The binder in this study covers a stretch of beta strands on a DUF4198 domain-containing protein from Pseudomonadota. This surface mixes small hydrophobic side chains with serine and threonine, and lysine and arginine add positive charge. The binder is an 80-residue minibinder that lays its second helix across the strands. Nothing here is measured: the structures, and every effect on binding, come from a computer model's assessment of the interface.

Target sequence: MKKIFTTAVLAASVALSGNVLAHGAKAKHGGIVQSAGDLAFELVTKDGSTTIYVDDHGKDRPTAGASGTLTVLKGAQKTSLPLEAGGNNTLVVTGDAKLAPGNKAVAAVTFADKKAVSVRFSIK

Starting binder: NMPPADMTPAQLREDARRKRMMLRMLARRARMLARMIRRAERQGPSARRRRRLEMLANMLAKTQIAYNVTEIELEDVLAN

This is the structural model for those sequences.
């Protein structure tokens, strides 16, 4: 597989002026971190709840007025669940995504200023 | 939609070609939508501008989902 188009933020041309270079974003909540659109997204699943934390260069990015969709891929099955602002810098999945190792997930997020970013996760 | 494990090598190559073409089309669409959003943002604030930006952002979000899903499917094909 060619490396250049398989980086964690493969769709920089799909994200609005996304910067693919990692900014050293670390997991702050024990989740999976992926970068897209100059932002870092940390996906955390705990007790059937799935939360995405949004970081902007080390600072919490407020998510008031943001919304989106989490699309979960379990082999050939695809299921989409709403993402809604959960306060502070969080987006919360409505419902139980039932994420399991080997699953893939795509979050498409639209912020209050209408910036649209997508990010993918490989569930471990 | 046939899983990659059930495809012949020729079917895998053809499916990969189709998915690469789809990715190029989706990337072009996303760039077009991004340009339209930037153009709309330069206009003065209005209810019309807000509605147009909402529509364009929704279209871009759907395009981004399709791109990422197609990319994952391509990776699965190439792994077989």
């Amino acid at each position: 597989m060619k490396k250049i188009f398989t980086t964690a933020v493969l769709a920089a041309s799909v994200a609005l002026s996304g910067n693919v270079l990692a900014h050293g974003a670390k997991a702050k909540h024990g989740g999976i971190v992926q970068s897209a659109g100059d932002l870092a997204f940390e996906l955390v699943t705990k007790d059937g709840s799935t939360t995405i934390y949004v970081d902007d260069h080390g600072k919490d990015r407020p998510t008031a007025g943001a919304s989106g969709t989490l699309t979960v891929l379990k082999g050939a099955q695809k299921t989409s669940l709403p993402l809604e602002a959960g306060g502070n810098n969080t987006l919360v999945v409505t419902g139980d995504a039932k994420l399991a190792p080997g699953n893939k997930a795509v979050a498409a997020v639209t912020f209050a200023d209408k910036k649209a970013v997508s990010v993918r996760f490989s569930i471990k | 939609n046939m899983p990659p494990a059930d495809m012949t090598p020729a079917q895998l190559r053809e499916d990969a070609r189709r998915k690469r073409m789809m990715l190029r089309m989706l990337a072009r669409r996303a760039r077009m939508l991004a340009r339209m959003i930037r153009r709309a943002e330069r206009q003065g604030p209005s209810a019309r501008r807000r509605r147009r930006l909402e529509m364009l952002a929704n279209m871009l979000a759907k395009t981004q989902i399709a791109y990422n899903v197609t990319e994952i499917e391509l990776e699965d094909v190439l792994a077989n």

Each mutant is made from the running best and compared with it, beginning with the starting design. Edits always refer to the binder.

The first mutant carries Q64->M. The binder's Q64, on the second helix, lies against the target's V14, A116, V117 and S118 and forms a hydrogen bond to the backbone of A116. Predicted binding is essentially unchanged, so the edit is not kept. The binder shifts, and methionine touches the same residues without the hydrogen bond. Its hydrophobic contact may roughly make up for the lost bond.

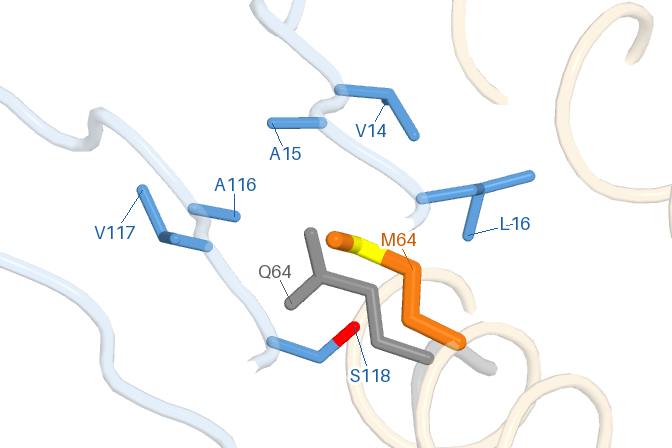
Q64->M near the target's V14, A116, V117 and S118, with the old side chain in gray, the new one in orange and target residues in blue. These views use one predicted model apiece and draw its polar contacts as dashes; the text goes by what most predictions agree on, which may be fewer bonds.

Next come Y67->V and I72->W together. Y67 touches the target's V14, while I72 sits among the target's L73, K104 and R120. The pair is predicted to impair binding, and the binder can no longer be placed with confidence. Shrinking one hydrophobic side chain while enlarging another could spoil the fit, but this mutant cannot separate their effects.

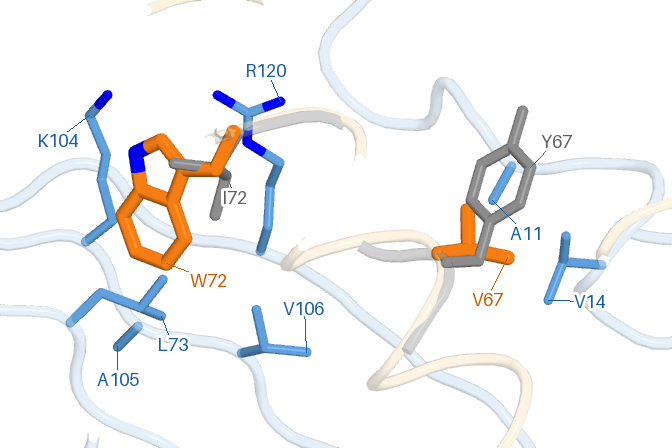
Y67->V and I72->W laid onto the earlier design's pose, with the target's V14, L73, K104 and R120.

Another pair, E54->T and E71->Y, replaces glutamates that form salt bridges with the target's K114 and R120, respectively. Predicted binding is improved, and this mutant becomes the running best. T54 now hydrogen-bonds to K114, and Y71 rests against R120, a common pairing for an aromatic ring and an arginine. As the binder shifts, its N68 gains a hydrogen bond to R120, its E75 loses a salt bridge there, and its Q64 and Y67 reach the target's L16. The gain may come from this broader rearrangement, and neither edit can take the credit alone.

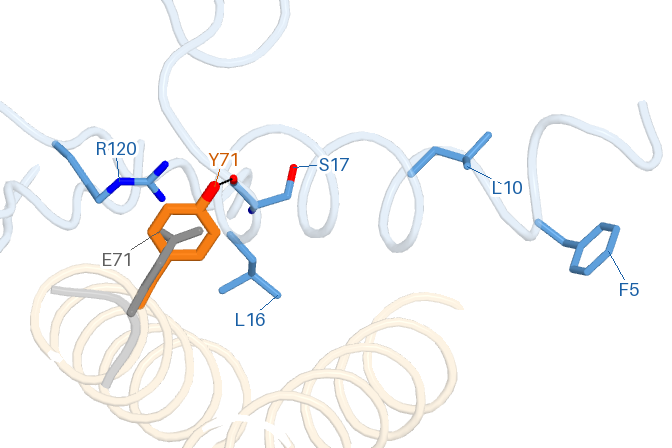
E71->Y with the target's R120, L16 and S17.

N68->T changes an asparagine that touches the target's V106 and R120 and hydrogen-bonds to S118 and R120. Predicted binding is sharply reduced, with no reliable placement of the binder. Threonine is also polar, but it is shorter and branches next to the backbone, so it probably cannot span the partners that the asparagine amide reaches.

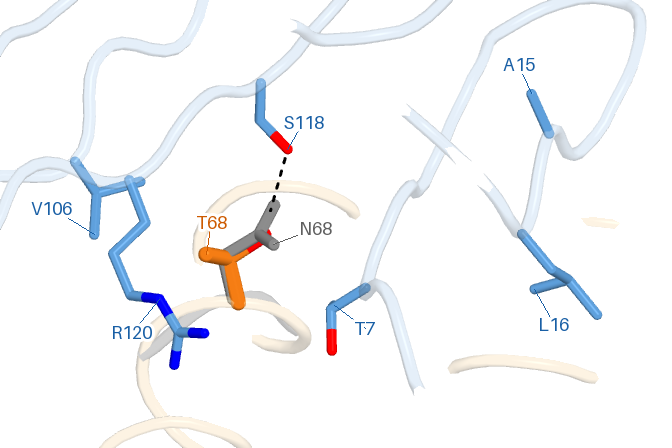
N68->T beside the target's V106, S118 and R120.

T70->S removes a methyl group from a second-helix residue that has no consistent contact with the target. The edit is predicted to impair binding. Serine makes no lasting contact either, and although the binder moves, the contacts do not explain the loss.

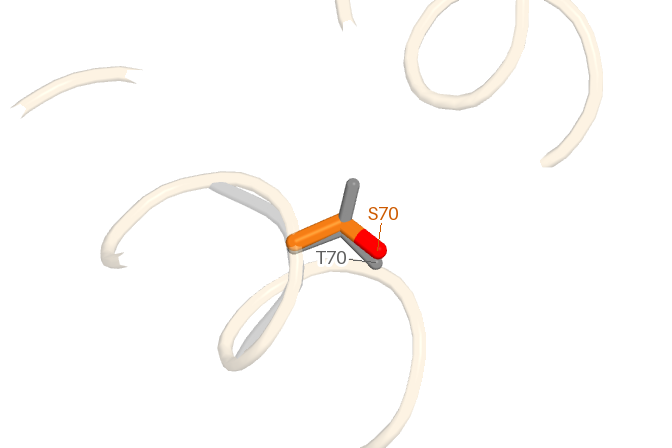
T70->S, with no target residue near enough to be drawn.

Over on the first helix, R38->Y puts an aromatic ring in place of an arginine that does not regularly touch the target. Predicted binding stays about the same, and the running best keeps its arginine. The tyrosine also finds no stable partner, which probably explains the indifference.

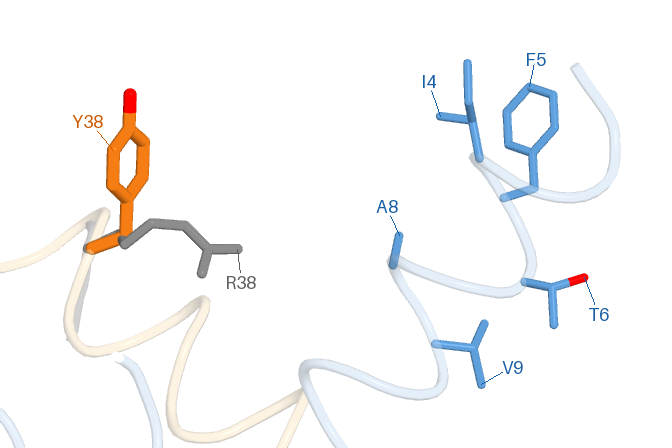
R38->Y with the target's I4, F5, T6, A8 and V9.

R38->N gives the same unengaged position a small, neutral amide. Again predicted binding is unchanged and the edit is set aside. Asparagine forms no persistent contact, so three quite different side chains all suggest that this position contributes little to the interface.

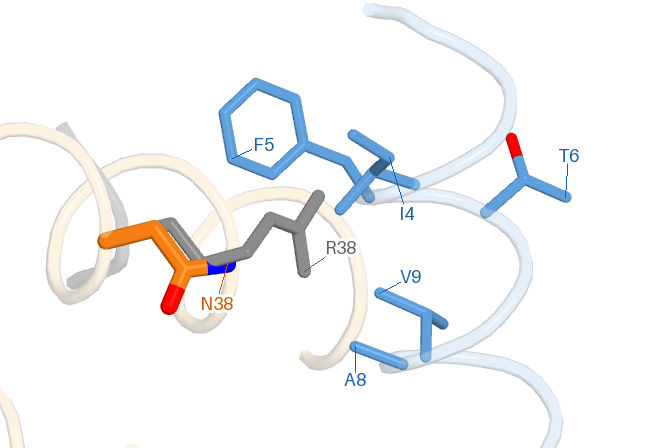
R38->N with the target's I4, F5, T6, A8 and V9.

Back on the second helix, V69->E replaces a valine that leans on the target's L73 and K78. This is predicted to impair binding severely, and no trustworthy bound arrangement emerges. A glutamate might seem a natural partner for that lysine, but the cost of pressing a charge against a hydrophobic patch likely outweighs any attraction.

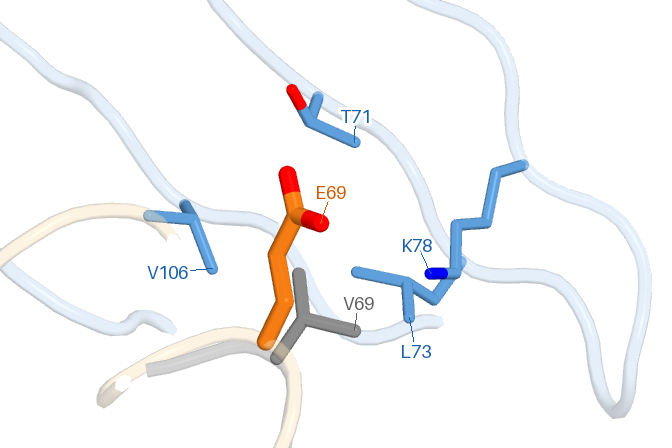
V69->E among the target's T71, L73, K78 and V106.

Q64->M now returns, this time in a binder carrying T54 and Y71. Here the glutamine touches the target's L16, A116 and S118 and still hydrogen-bonds to the A116 backbone. Predicted binding is greatly improved, making this the running best. The binder repositions, with methionine lying along the target's A116, V117 and S118. Since the same edit is neutral in the starting design, its value depends on context. Perhaps the earlier pair of edits seats the helix where a flexible hydrophobic chain can settle more snugly onto the strand.

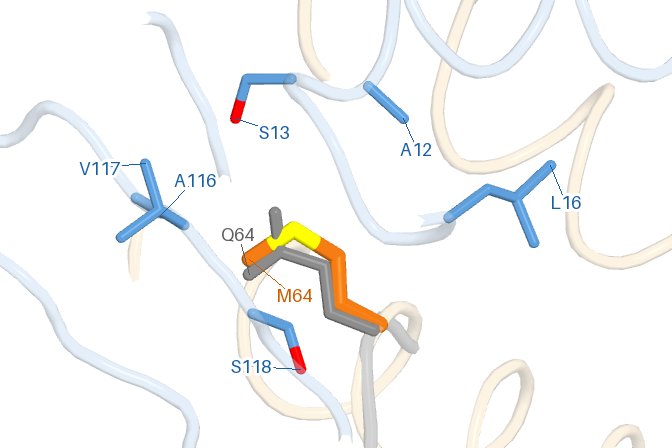
Q64->M with the target's L16, A116, V117 and S118.

I72->W is then tested alone, enlarging the residue that meets the target's L73, K104 and R120. Predicted binding is reduced. Tryptophan retains K104 and R120 and adds the target's A105 and V106, but it leaves L73, and the binder's E73 loses its salt bridge to the target's K78. The bulky ring seems to push the helix into a less favorable position, despite some new contacts elsewhere.

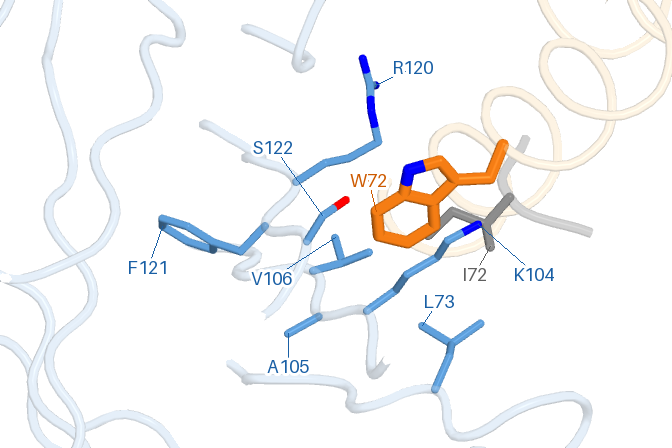
I72->W among the target's L73, K104, A105, V106 and R120.

I65->Q swaps an isoleucine that touches the target's A108 for a longer, polar side chain. The edit is predicted to improve binding and joins the running best. Glutamine keeps the A108 contact and adds a hydrogen bond to the target's T71, so it plausibly suits a spot where hydrophobic and hydroxyl groups sit side by side. The binder also shifts: its N58 hydrogen-bonds to the target's T110, its P3 meets the target's A76, and its V69 trades the target's K78 for T71.

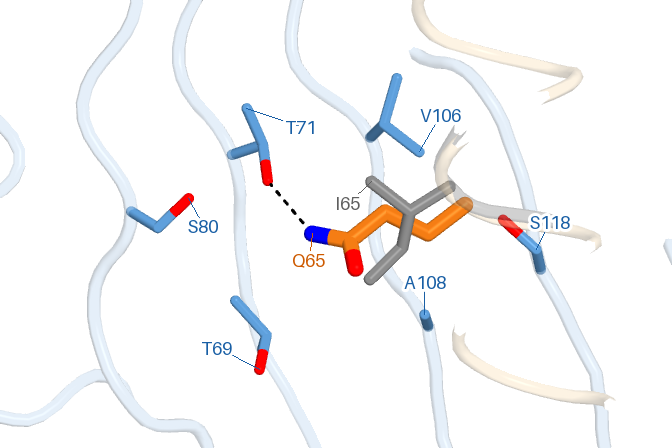
I65->Q with the target's T69, T71, V106 and A108.

E41->L makes a first-helix position hydrophobic, where the glutamate has no regular partner on the target. Predicted binding is reduced. Leucine only grazes the target's A11 and A12. Elsewhere the binder's M64 and Q65 pick up contacts while its P3 loses the target's A76, changes that offer no clear reason for the result.

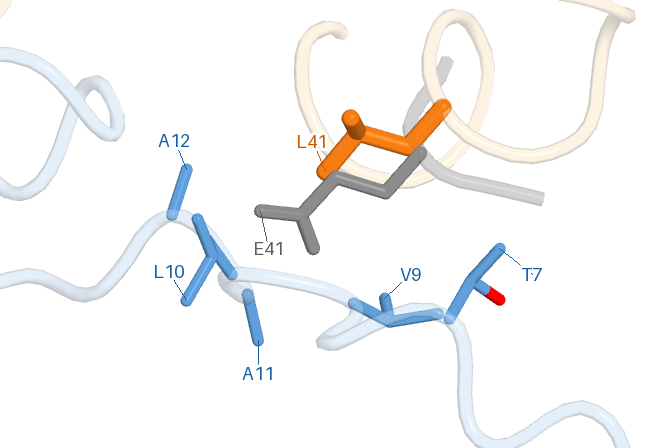
E41->L near the target's L10, A11 and A12.

V69->N puts a neutral amide in place of the valine, which now rests on the target's T71 and V106. Predicted binding is greatly reduced, and the binder's position becomes uncertain. Taken with the glutamate mutant, this suggests that the trouble goes beyond charge, and that the site needs a hydrophobic side chain.

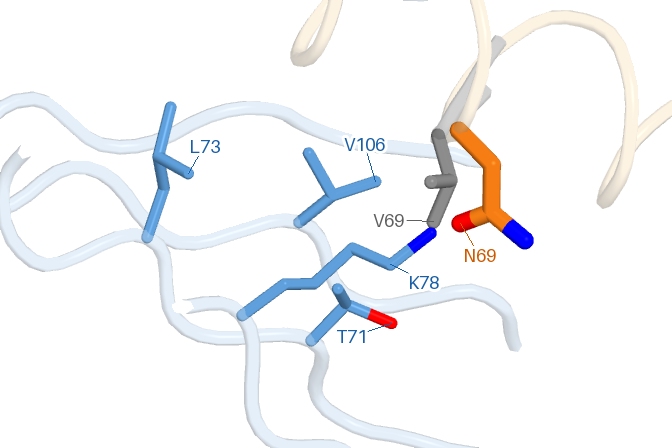
V69->N among the target's T71, L73, K78 and V106.

L60->M exchanges one hydrophobic residue for another where the binder meets the target's A116. Predicted binding is about the same, so leucine stays. Methionine holds on to A116 and also reaches the target's A12, but apparently either side chain covers this spot adequately.

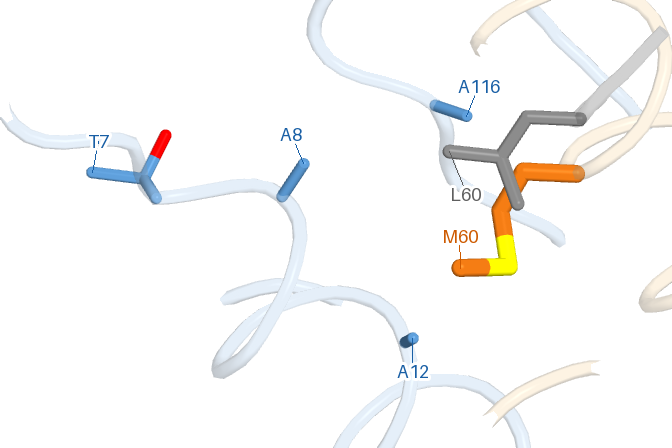
L60->M beside the target's A12 and A116.

Toward the end of the second helix, D76->L replaces an aspartate with no sustained target contact. This leaves predicted binding unchanged and is not carried forward. Leucine reaches the target's G75 and A76, while the binder's P3 loses its hold on A76, so one contact may simply substitute for another.

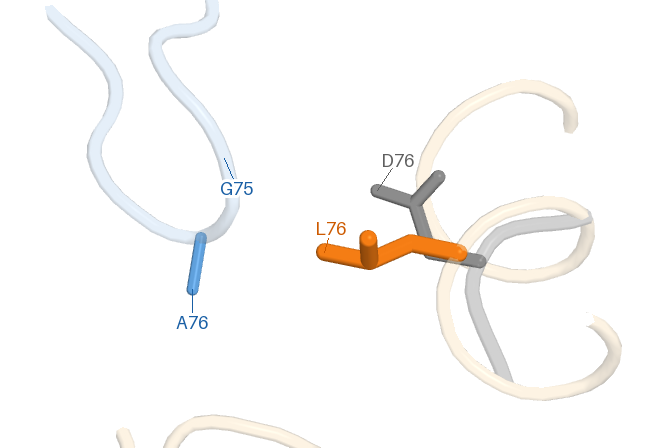
D76->L next to the target's G75 and A76.

M64->K keeps a long, flexible side chain but gives it a positive tip, at the position where methionine covers the target's A116 and V117. The edit is predicted to impair binding strongly. Lysine touches the target's L16 and hydrogen-bonds to the A116 backbone, much as glutamine does. The helix shifts, and although the binder's Q65 gains contacts, its A57, N58 and L60 lose the target's K114, T110 and A116, respectively. A charged group is probably hard to accommodate against this strand, and the backbone bond does not appear to compensate.

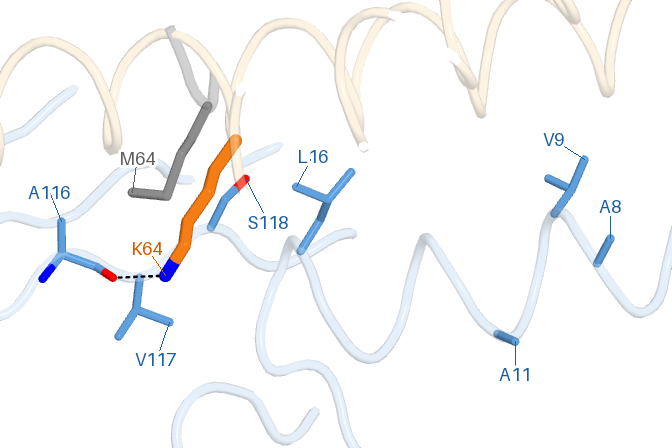
M64->K with the target's L16, A116, V117 and S118.

T54->Q and Y71->E are made together, changing the threonine that hydrogen-bonds to the target's K114 and the tyrosine that lies against the target's R120. Predicted binding is essentially unchanged, and the running best stands. Q54 both touches and hydrogen-bonds to K114, and E71 restores the salt bridge to R120. Meanwhile the binder's N68 loses R120, and its Q65 gains hydrogen bonds to the target's backbone at T69 and V106. These exchanges may cancel out, and they suggest that tyrosine is not essential at position 71 in this setting.

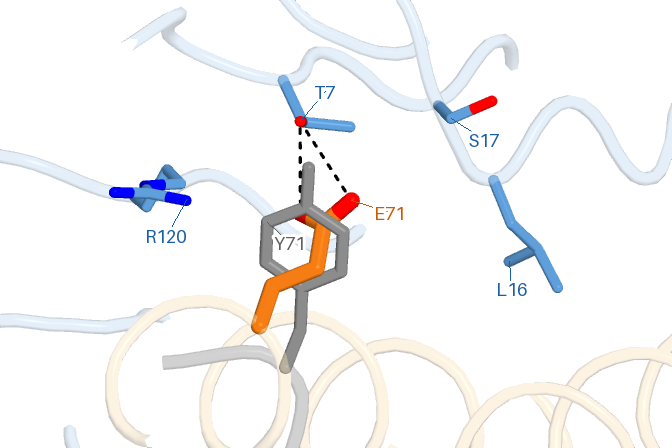
Y71->E with the target's R120, L16 and S17.

N58->L replaces the asparagine that hydrogen-bonds to the target's T110 with a hydrophobic residue of similar size. Predicted binding holds level, and the edit is not adopted. Leucine merely brushes T110, which implies that the hydrogen bond contributes little.

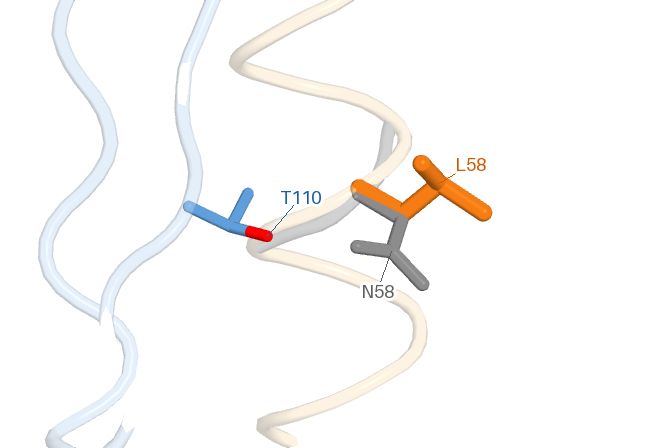
N58->L beside the target's T110.

The best design overall carries E54->T, Q64->M, I65->Q and E71->Y. Its predicted binding is greatly improved over the start, and its interface is modelled with confidence.

Final binder: NMPPADMTPAQLREDARRKRMMLRMLARRARMLARMIRRAERQGPSARRRRRLTMLANMLAKTMQAYNVTYIELEDVLAN

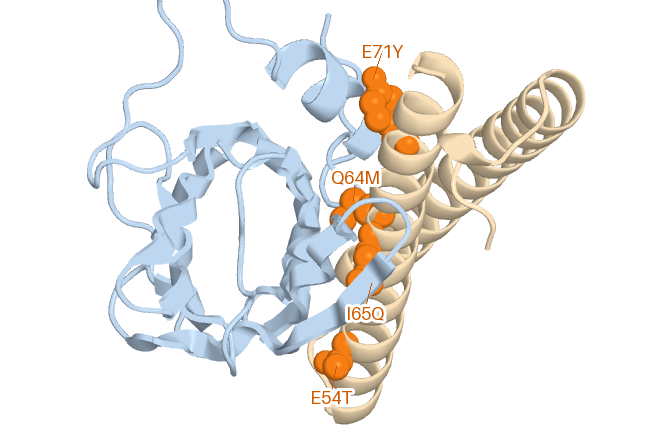
The whole final complex, with the target in pale blue, the binder in pale orange and the side chains that differ from the start as orange spheres.

For this target, the predictions favor a helix laid across the strands, with binder positions 64, 65, 68, 69 and 72 carrying the interface. Position 64 does best with methionine against the target's A116 and V117, an advantage seen only once T54 and Y71 are in place. Positions 65 and 68 favor amides: a glutamine that reaches the target's T71, and an asparagine that links the target's S118 and R120. Positions 69 and 72 favor modest, branched hydrophobic residues, with valine on the target's T71 and V106 and isoleucine against its L73, K104 and R120.

Around that core, the predictions allow more freedom. Neutral hydrogen-bonding residues at binder position 54 suit the target's K114, and either tyrosine or glutamate at 71 can engage the target's R120, though these positions are only tested together. Binder positions 38, 58, 60 and 76 tolerate the substitutions tried. The edits most worth avoiding are polar or charged residues at 69, threonine at 68 and lysine at 64, followed by tryptophan at 72. Positions without lasting target contacts also deserve care, since serine at 70 and leucine at 41 both reduce predicted binding.